Student: The target is the fumarate and nitrate reduction regulatory protein from Gammaproteobacteria.

Target sequence: MLSIARIAVSASFCIPFTLNEHELDQLDNIIERKKPIQKGQTLFKAGDELKSLYAIRSGTIKSYTITEQGDEQITGFHLAGDLVGFDAIGSGHHPSFAQALETSMVCEIPFETLDDLSGKMPNLRQQMMRFNER

Starting minibinder: SDSSRYEPALYVADKAIKSGNPEHLKYLKMFPKEILKDVYENLEKNRDKYSNKEALEIAKKVLEELISQ

The two are predicted to dock like this:
């Protein structure tokens, strides 16, 4: 019987990286569950500082920008198994919104710590770069 | 047009077909008709990559209805 009342979140469950057991253990130490994000709430808004990446456990997230004319332009649609937040890596700030279309469960991965780990873990860094290209 | 990206719309349809769960198809209404036409054409051209033919036909029917509105 699991003695932990909290959701134990494995990095392999949260993120689509191929990592060895030591690398996964390092990520497990920094990954945090968030309370459910309700329909209409955002993970981040355009202009927000990059603080975390988010792994979608369940639900549906829309990412979008707003044009100069005030129109929404959808830039991404994210489901369970997807990783969100890479849009901010280049500038340090999110250019887009990420909004829940239904109650959604996410794992939060603090970017500074993840970035530090990736400097010691070449495989992790290579895989992060592939997601950043999206 | 530049209003919405084709790739997110295709992703919604592709995932609904591969999972066999049509619930995500309701989000296709959020995309312009021009984008939905391109998604429909992609599904037709690539129909052989989808093993769940029933889910494929459901997705195509939803797209047809949205395009014709």
């Amino acid at each position: 019987m699991l003695s932990i009342a909290r959701i134990a979140v494995s990095a392999s469950f949260c993120i689509p990286f191929t990592l060895n057991e030591h690398e996964l253990d390092q990520l497990d130490n920094i990954i945090e569950r968030k309370k459910p994000i309700q329909k209409g709430q955002t993970l981040f808004k355009a202009g927000d500082e990059l603080k975390s990446l988010y792994a979608i456990r369940s639900g549906t997230i829309k990412s979008y920008t707003i044009t100069e004319q005030g129109d929404e332009q959808i830039t991404g649609f994210h489901l369970a198994g997807d990783l969100v937040g890479f849009d901010a890596i280049g500038s340090g700030h999110h250019p887009s919104f990420a909004q829940a279309l239904e109650t959604s469960m996410v794992c939060e991965i603090p970017f500074e710590t993840l970035d530090d780990l990736s400097g010691k873990m070449p495989n992790l860094r290579q895989q992060m770069m592939r997601f950043n290209e999206r | 047009s530049d209003s919405s990206r084709y790739e997110p719309a295709l992703y919604v349809a592709d995932k609904a077909i591969k999972s066999g769960n049509p619930e995500h198809l309701k989000y296709l209404k959020m995309f312009p008709k021009e984008i939905l036409k391109d998604v429909y054409e992609n599904l037709e051209k690539n129909r052989d990559k989808y093993s769940n033919k029933e889910a494929l036909e459901i997705a195509k029917k939803v797209l047809e209805e949205l395009i014709s509105q």

Tutor: Every structure and outcome here is a prediction, and none rests on a binding measurement.

Student: What does Arg5Gln + Asn42Tyr + Glu54Lys do to the binder? Arg5, in helix 1, grazes target Ile74, while the other two make no lasting contact.

Tutor: This mutant ranks higher and becomes the parent. Gln5 rests against target Gln73 and Ile74 and hydrogen-bonds to the Ile74 backbone. Positions 42 and 54 still don't engage, so that bond is the likeliest cause, though it isn't isolated.

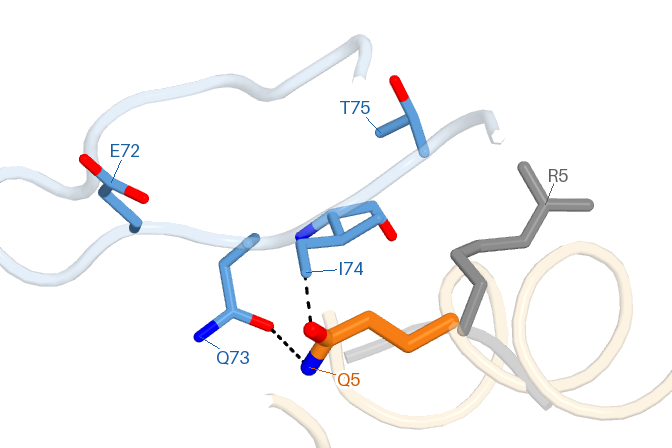
Arg5Gln beside target Gln73 and Ile74, with the old side chain gray, the new one orange and target residues blue. Only one of the repeated predictions is pictured each time, with dashes for its possible hydrogen bonds; only those that persist from model to model count as bonds in the text.

Student: And Pro8Lys + His24Gln? Pro8 lies against target Ile74, Thr75 and Gly76, and His24, in helix 2, meets target Leu79.

Tutor: It ranks far lower, with no reliable binding arrangement predicted. A long, charged lysine may not fit where compact proline sits against the target's strand, though Gln24 could contribute.

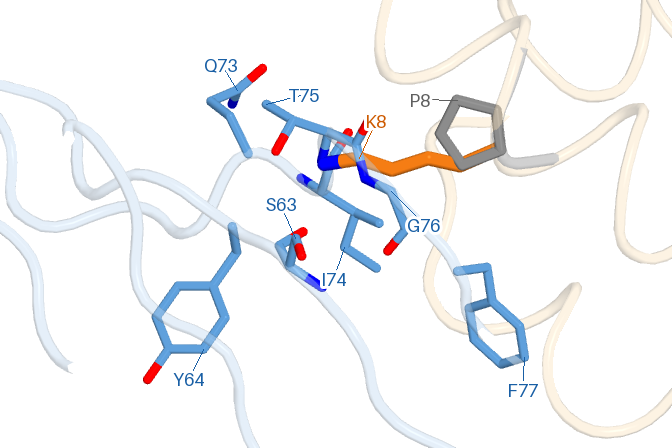
Pro8Lys overlaid on the parent's pose, near target Ile74, Thr75 and Gly76.

Student: What about Gln5Arg + Tyr6Phe + Tyr11Lys? Gln5 makes its backbone bond and Tyr6 has no stable contact. Tyr11 touches target Phe77 and Leu79 and hydrogen-bonds to Asp82.

Tutor: The ranking falls steeply, and the binder's placement becomes uncertain. The starting design forms an interface with Arg5, so I suspect Lys11 more. It could pair with an aspartate but cannot replace a ring's packing.

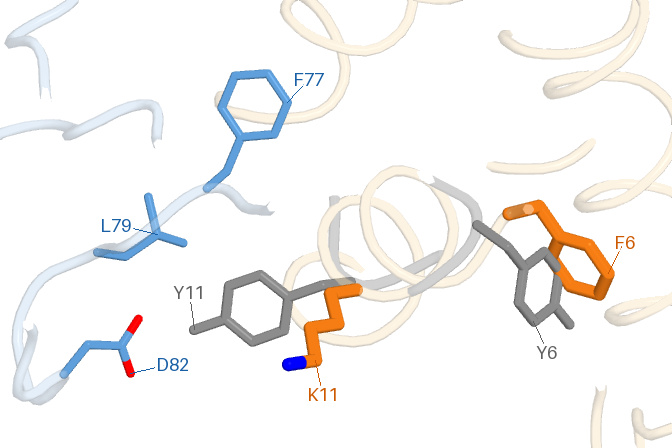
Tyr11Lys and Tyr6Phe, with target Phe77, Leu79 and Asp82.

Student: How does Pro8Val + Lys15Phe fare? Pro8 sits on the target strand, and Lys15, further along helix 1, leans on target Leu79.

Tutor: Much lower, without a convincing docked structure. Both replacements are hydrophobic, so shape may matter more than greasiness here, but I can't tell which change does the harm.

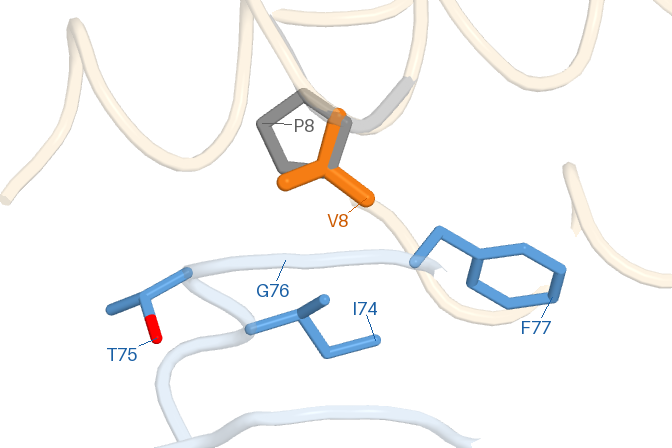
Pro8Val superimposed on the parent's pose, beside target Ile74 through Phe77.

Student: Take Asp2Arg + Ser4Pro, in the binder's opening loop. Asp2 brushes target Gln73, and Ser4 brushes target Ile74 and Thr75.

Tutor: That ranks higher and is the new parent. Pro4 settles against target Gln73, while Arg2 has no lasting partner. Proline may also stiffen the approach to helix 1, although the two changes share the credit.

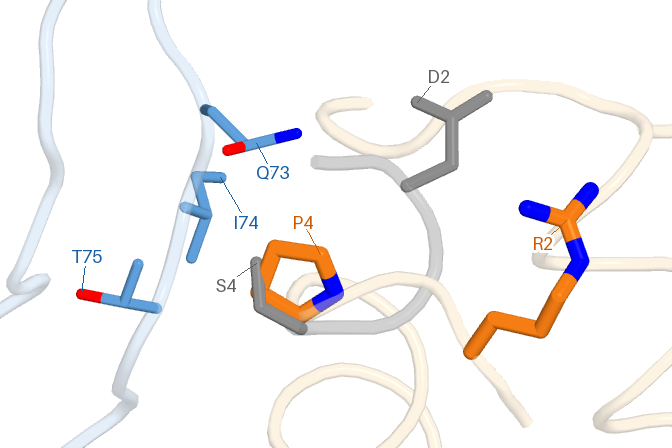
Ser4Pro and Asp2Arg, with target Gln73, Ile74 and Thr75.

Student: What happens with Gln5Trp + Phe31Val? Gln5 bonds to the backbone of target Ile74, and Phe31, in the loop after helix 2, touches that same residue.

Tutor: The mutant ranks far lower and has no dependable pose. Tryptophan may be too bulky to keep glutamine's bond, but this pair doesn't reveal what Val31 does alone.

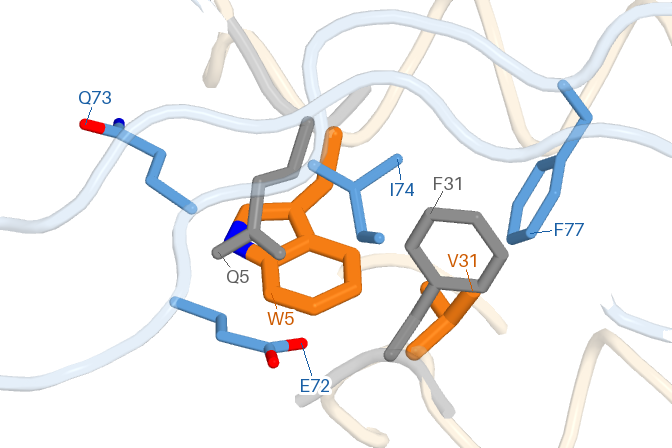
Gln5Trp and Phe31Val near target Gln73, Ile74 and Phe77.

Student: And Lys15Arg + Met30Lys? Lys15 touches target Leu79, and Met30, in helix 2, now lies against target Ile74 and Leu101.

Tutor: It drops a long way. Arg15 keeps its contact and adds a salt bridge to target Asp82 and a hydrogen bond to the Ala80 backbone. Lys30, however, loses target Leu101 and comes close to Lys62. Repulsion between the lysines plausibly outweighs the new bonds.

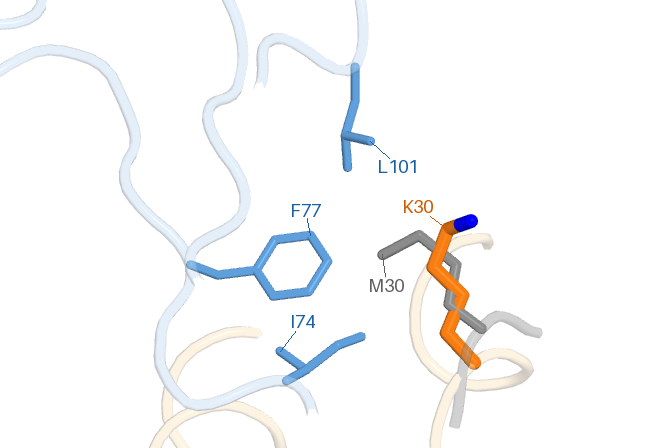
Met30Lys with target Ile74, Phe77 and Leu101.

Student: What of Pro22Val + Glu23Lys + His24Pro, all in helix 2? Only His24 has a steady partner, target Leu79.

Tutor: This one ranks lower. Pro24 still meets target Leu79, the other two stay uninvolved, and binder Phe31 gains target Phe77. The contacts don't explain the drop; moving a proline further into the helix might disturb it.

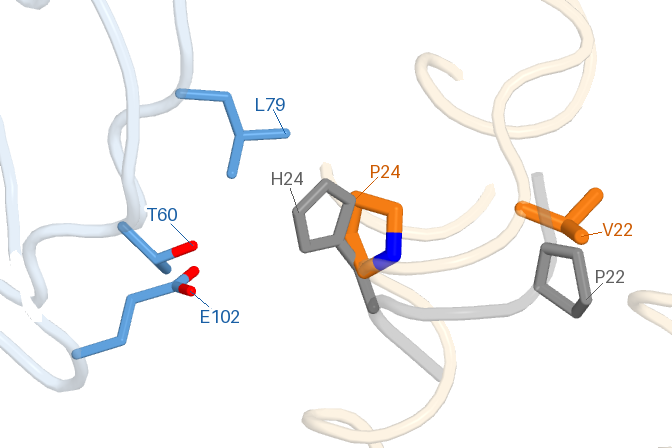
His24Pro and Pro22Val, with target Thr60, Leu79 and Glu102.

Student: Suppose we take His24Asn + Met30Glu. His24 rests on target Leu79, and Met30 on target Ile74 and Leu101.

Tutor: The result is a lower rank. Glu30 forms a salt bridge with target Lys62, and binder Phe31 picks up target Phe77. But methionine's contacts are gone and Asn24 hardly reaches Leu79, so the charge pair apparently doesn't repay the lost packing.

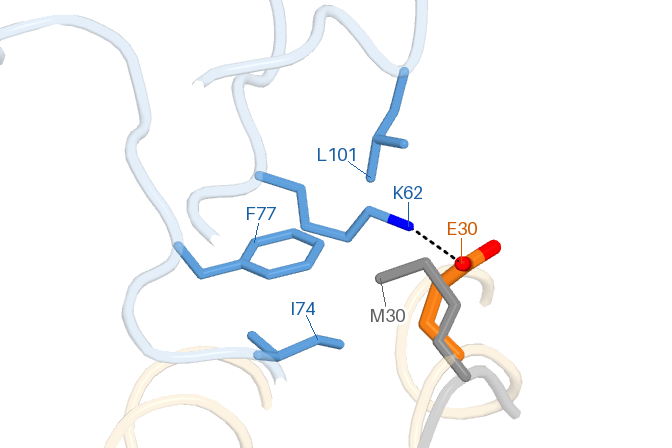
Met30Glu with target Lys62, Ile74, Phe77 and Leu101.

Student: How about Gln5Leu + Tyr11Arg? Gln5 bonds to target Ile74, and Tyr11 spans target Phe77, Leu79 and Asp82.

Tutor: It ranks far below the parent, with no settled placement. Leucine's side chain cannot hydrogen-bond, and arginine lacks tyrosine's aromatic ring. Either loss could be responsible.

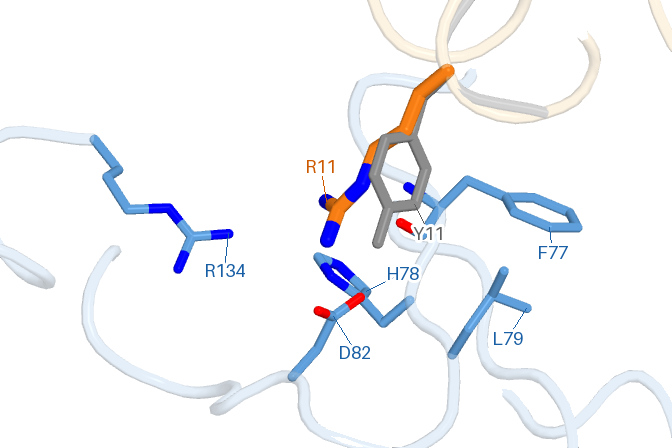
Tyr11Arg laid over the parent's pose, near target Phe77, Leu79 and Asp82.

Student: And Val12Gln + Met30Arg + Phe31Tyr? Val12, in helix 1, touches target Phe77, Met30 touches target Ile74 and Leu101, and Phe31 shares Ile74.

Tutor: Far lower again, and the prediction can't place the binder with confidence. All three add polarity against a hydrophobic patch, and Arg30 may also be repelled by target Lys62.

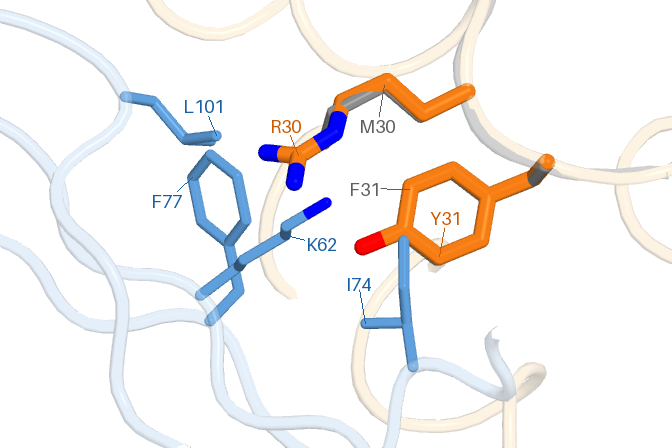
Met30Arg and Phe31Tyr overlaid on the parent's pose, with target Lys62, Ile74, Phe77 and Leu101.

Student: Where does Tyr11Trp + Phe31Lys land? Tyr11 packs and bonds to target Asp82, while Phe31 lies on target Ile74.

Tutor: A long way below the parent, with no trustworthy arrangement. Tryptophan is aromatic but larger, and lacks the hydroxyl that suits Asp82. Lys31 would meanwhile bring charge to a nonpolar surface.

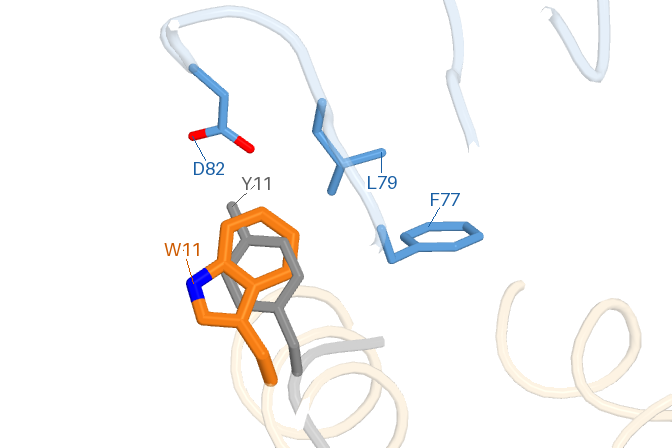
Tyr11Trp superimposed on the parent's pose, with target Phe77, Leu79 and Asp82.

Student: What about Gln5Ser + Lys15Ile? The old residues reach target Gln73 and Ile74, and target Leu79, respectively.

Tutor: The mutant ranks much lower. Neither replacement holds a contact, probably because both are too short. Elsewhere, binder Pro8 loses target Thr75, Tyr11 loses its bond to target Asp82, and Met30 loses target Ile74, suggesting a wider loosening.

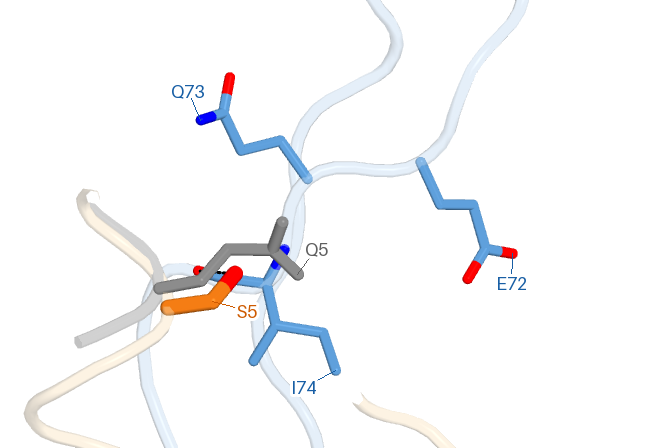
Gln5Ser beside target Glu72, Gln73 and Ile74.

Student: And Phe31Val + Ile35Val? Phe31 touches target Ile74, and Ile35, in helix 3, has no regular contact.

Tutor: This ranks far higher and takes over as parent. Val31 meets target Phe77, while Val35 stays out of contact. Binder Pro8 also gains Phe77 and His24 hydrogen-bonds to target Thr60, although Met30 leaves target Ile74 and Glu23 nears the like-charged target Glu102. The smaller side chains may let the binder reseat itself. Val31 also appears in the Gln5Trp mutant, so tryptophan is the likely problem there, unless Val31 needs Val35.

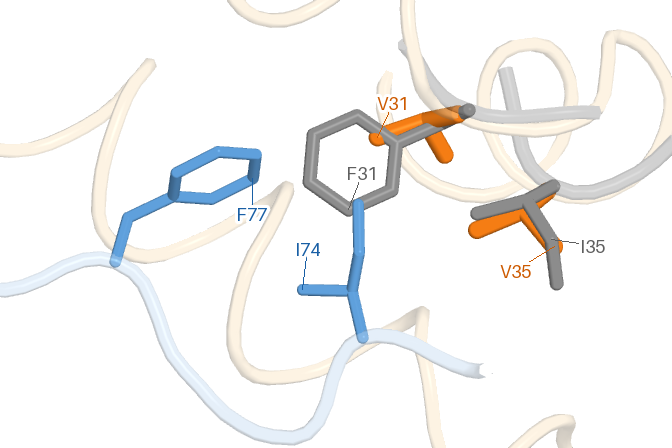
Phe31Val and Ile35Val, with target Ile74 and Phe77.

Student: What does Pro22Thr + Leu28Phe + Val31Phe do? Val31 rests on target Phe77, and the two helix 2 residues have no steady partners.

Tutor: It ranks far lower. Phe31 returns to target Ile74, and binder Met30 meets target Ile74 and Phe77, but the new Pro8 and His24 contacts vanish. That fits a preference for a small residue at 31, though Thr22 and Phe28 could matter without touching the target.

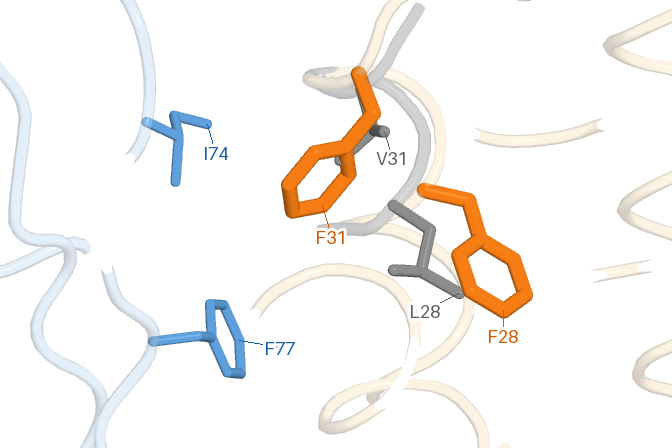
Val31Phe and Leu28Phe, with target Ile74 and Phe77.

Student: And His24Pro + Leu28Phe? His24 now bonds to target Thr60 as well as touching Leu79, while Leu28 makes no stable contact.

Tutor: The rank drops sharply. Pro24 keeps target Leu79 but cannot make the Thr60 bond, and binder Pro8 loses target Ile74. Phe28 remains out of contact, though its bulk might disturb the binder's own packing.

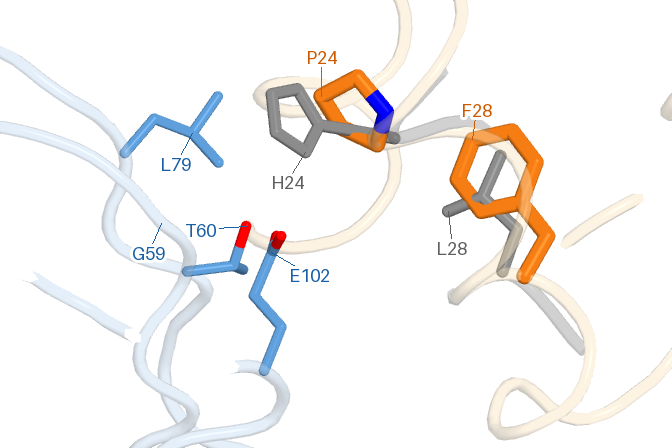
His24Pro and Leu28Phe, with target Thr60, Leu79 and Glu102.

Student: How does Val12Leu + Glu23Arg compare? Val12 touches target Phe77, and Glu23 sits near target Glu102.

Tutor: It ranks much lower, and no clear pose emerges. Removing a like-charge pairing ought to help, so I suspect leucine is too large against Phe77, but the changes aren't separated.

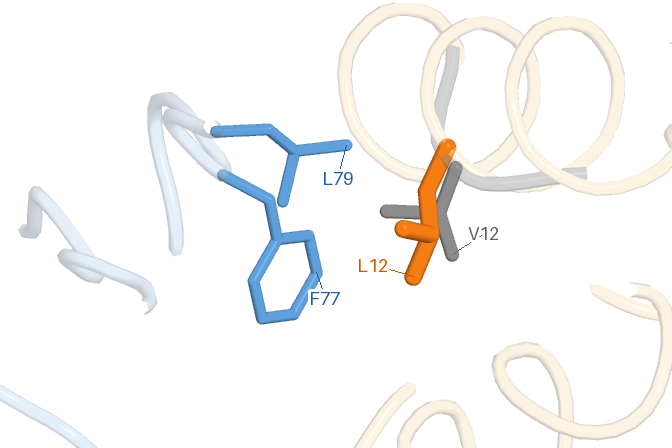
Val12Leu laid over the parent's pose, beside target Phe77 and Leu79.

Student: What about Leu28Phe + Met30Glu? Leu28 has no target partner, and Met30 lies on target Leu101.

Tutor: Far lower, with the placement in doubt. Glu30 gives up a hydrophobic side chain, and Phe28 may add strain. Every mutant carrying either ranks lower, but always alongside other changes.

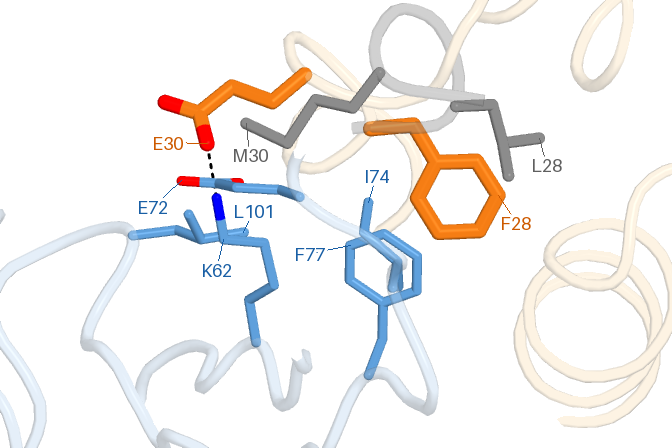
Met30Glu and Leu28Phe, with target Lys62, Ile74, Phe77 and Leu101.

Student: And Pro8Leu + Met30Trp? Pro8 covers target Ile74 through Phe77, and Met30 touches target Leu101.

Tutor: This also ranks far lower and yields no credible docking. Both changes add bulk, which probably crowds a close-fitting interface.

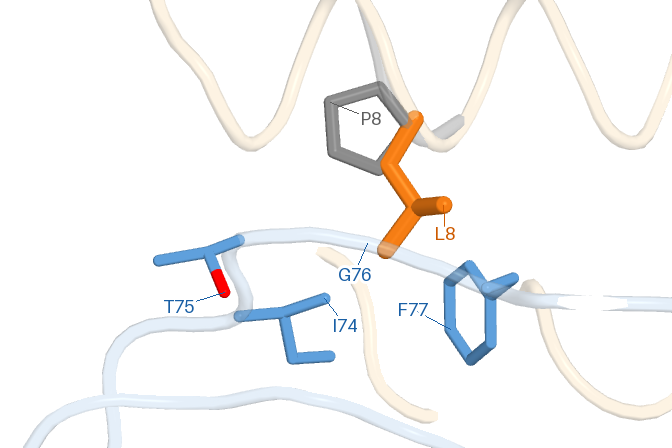
Pro8Leu overlaid on the parent's pose, with target Ile74 through Phe77.

Student: Which design is best overall, and what does this target want?

Tutor: The best carries Asp2Arg + Ser4Pro + Arg5Gln + Phe31Val + Ile35Val + Asn42Tyr + Glu54Lys. It ranks far above the start, with a confidently predicted interface.

Final sequence: SRSPQYEPALYVADKAIKSGNPEHLKYLKMVPKEVLKDVYEYLEKNRDKYSNKKALEIAKKVLEELISQ

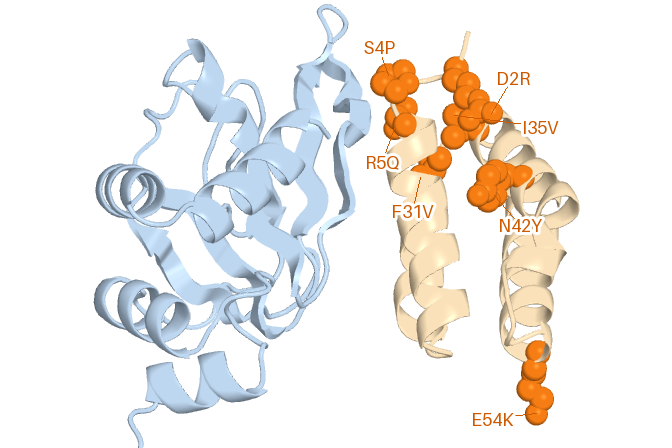
The final complex, with the target pale blue, the binder pale orange and side chains that differ from the start as orange spheres.

Tutor: The predictions favor compact side chains around target Phe77, namely binder Pro8, Val12 and Val31. Along the target strand, they favor Pro4 against Gln73 and Gln5 bonding to the Ile74 backbone. Binder Tyr11 and His24 each combine packing on target Leu79 with a hydrogen bond, to target Asp82 and Thr60 respectively, while the long Lys15 also reaches Leu79. Flexible, nonpolar Met30 suits target Leu101. Binder Tyr27, never varied, lies on target Thr60, Phe77 and Leu101 and bonds to Glu102.

They disfavor extra bulk at binder positions 8, 12, 28 and 31, charge at 11 or 30, and trading packing for a salt bridge. Because the changes come in groups, each preference is an inference.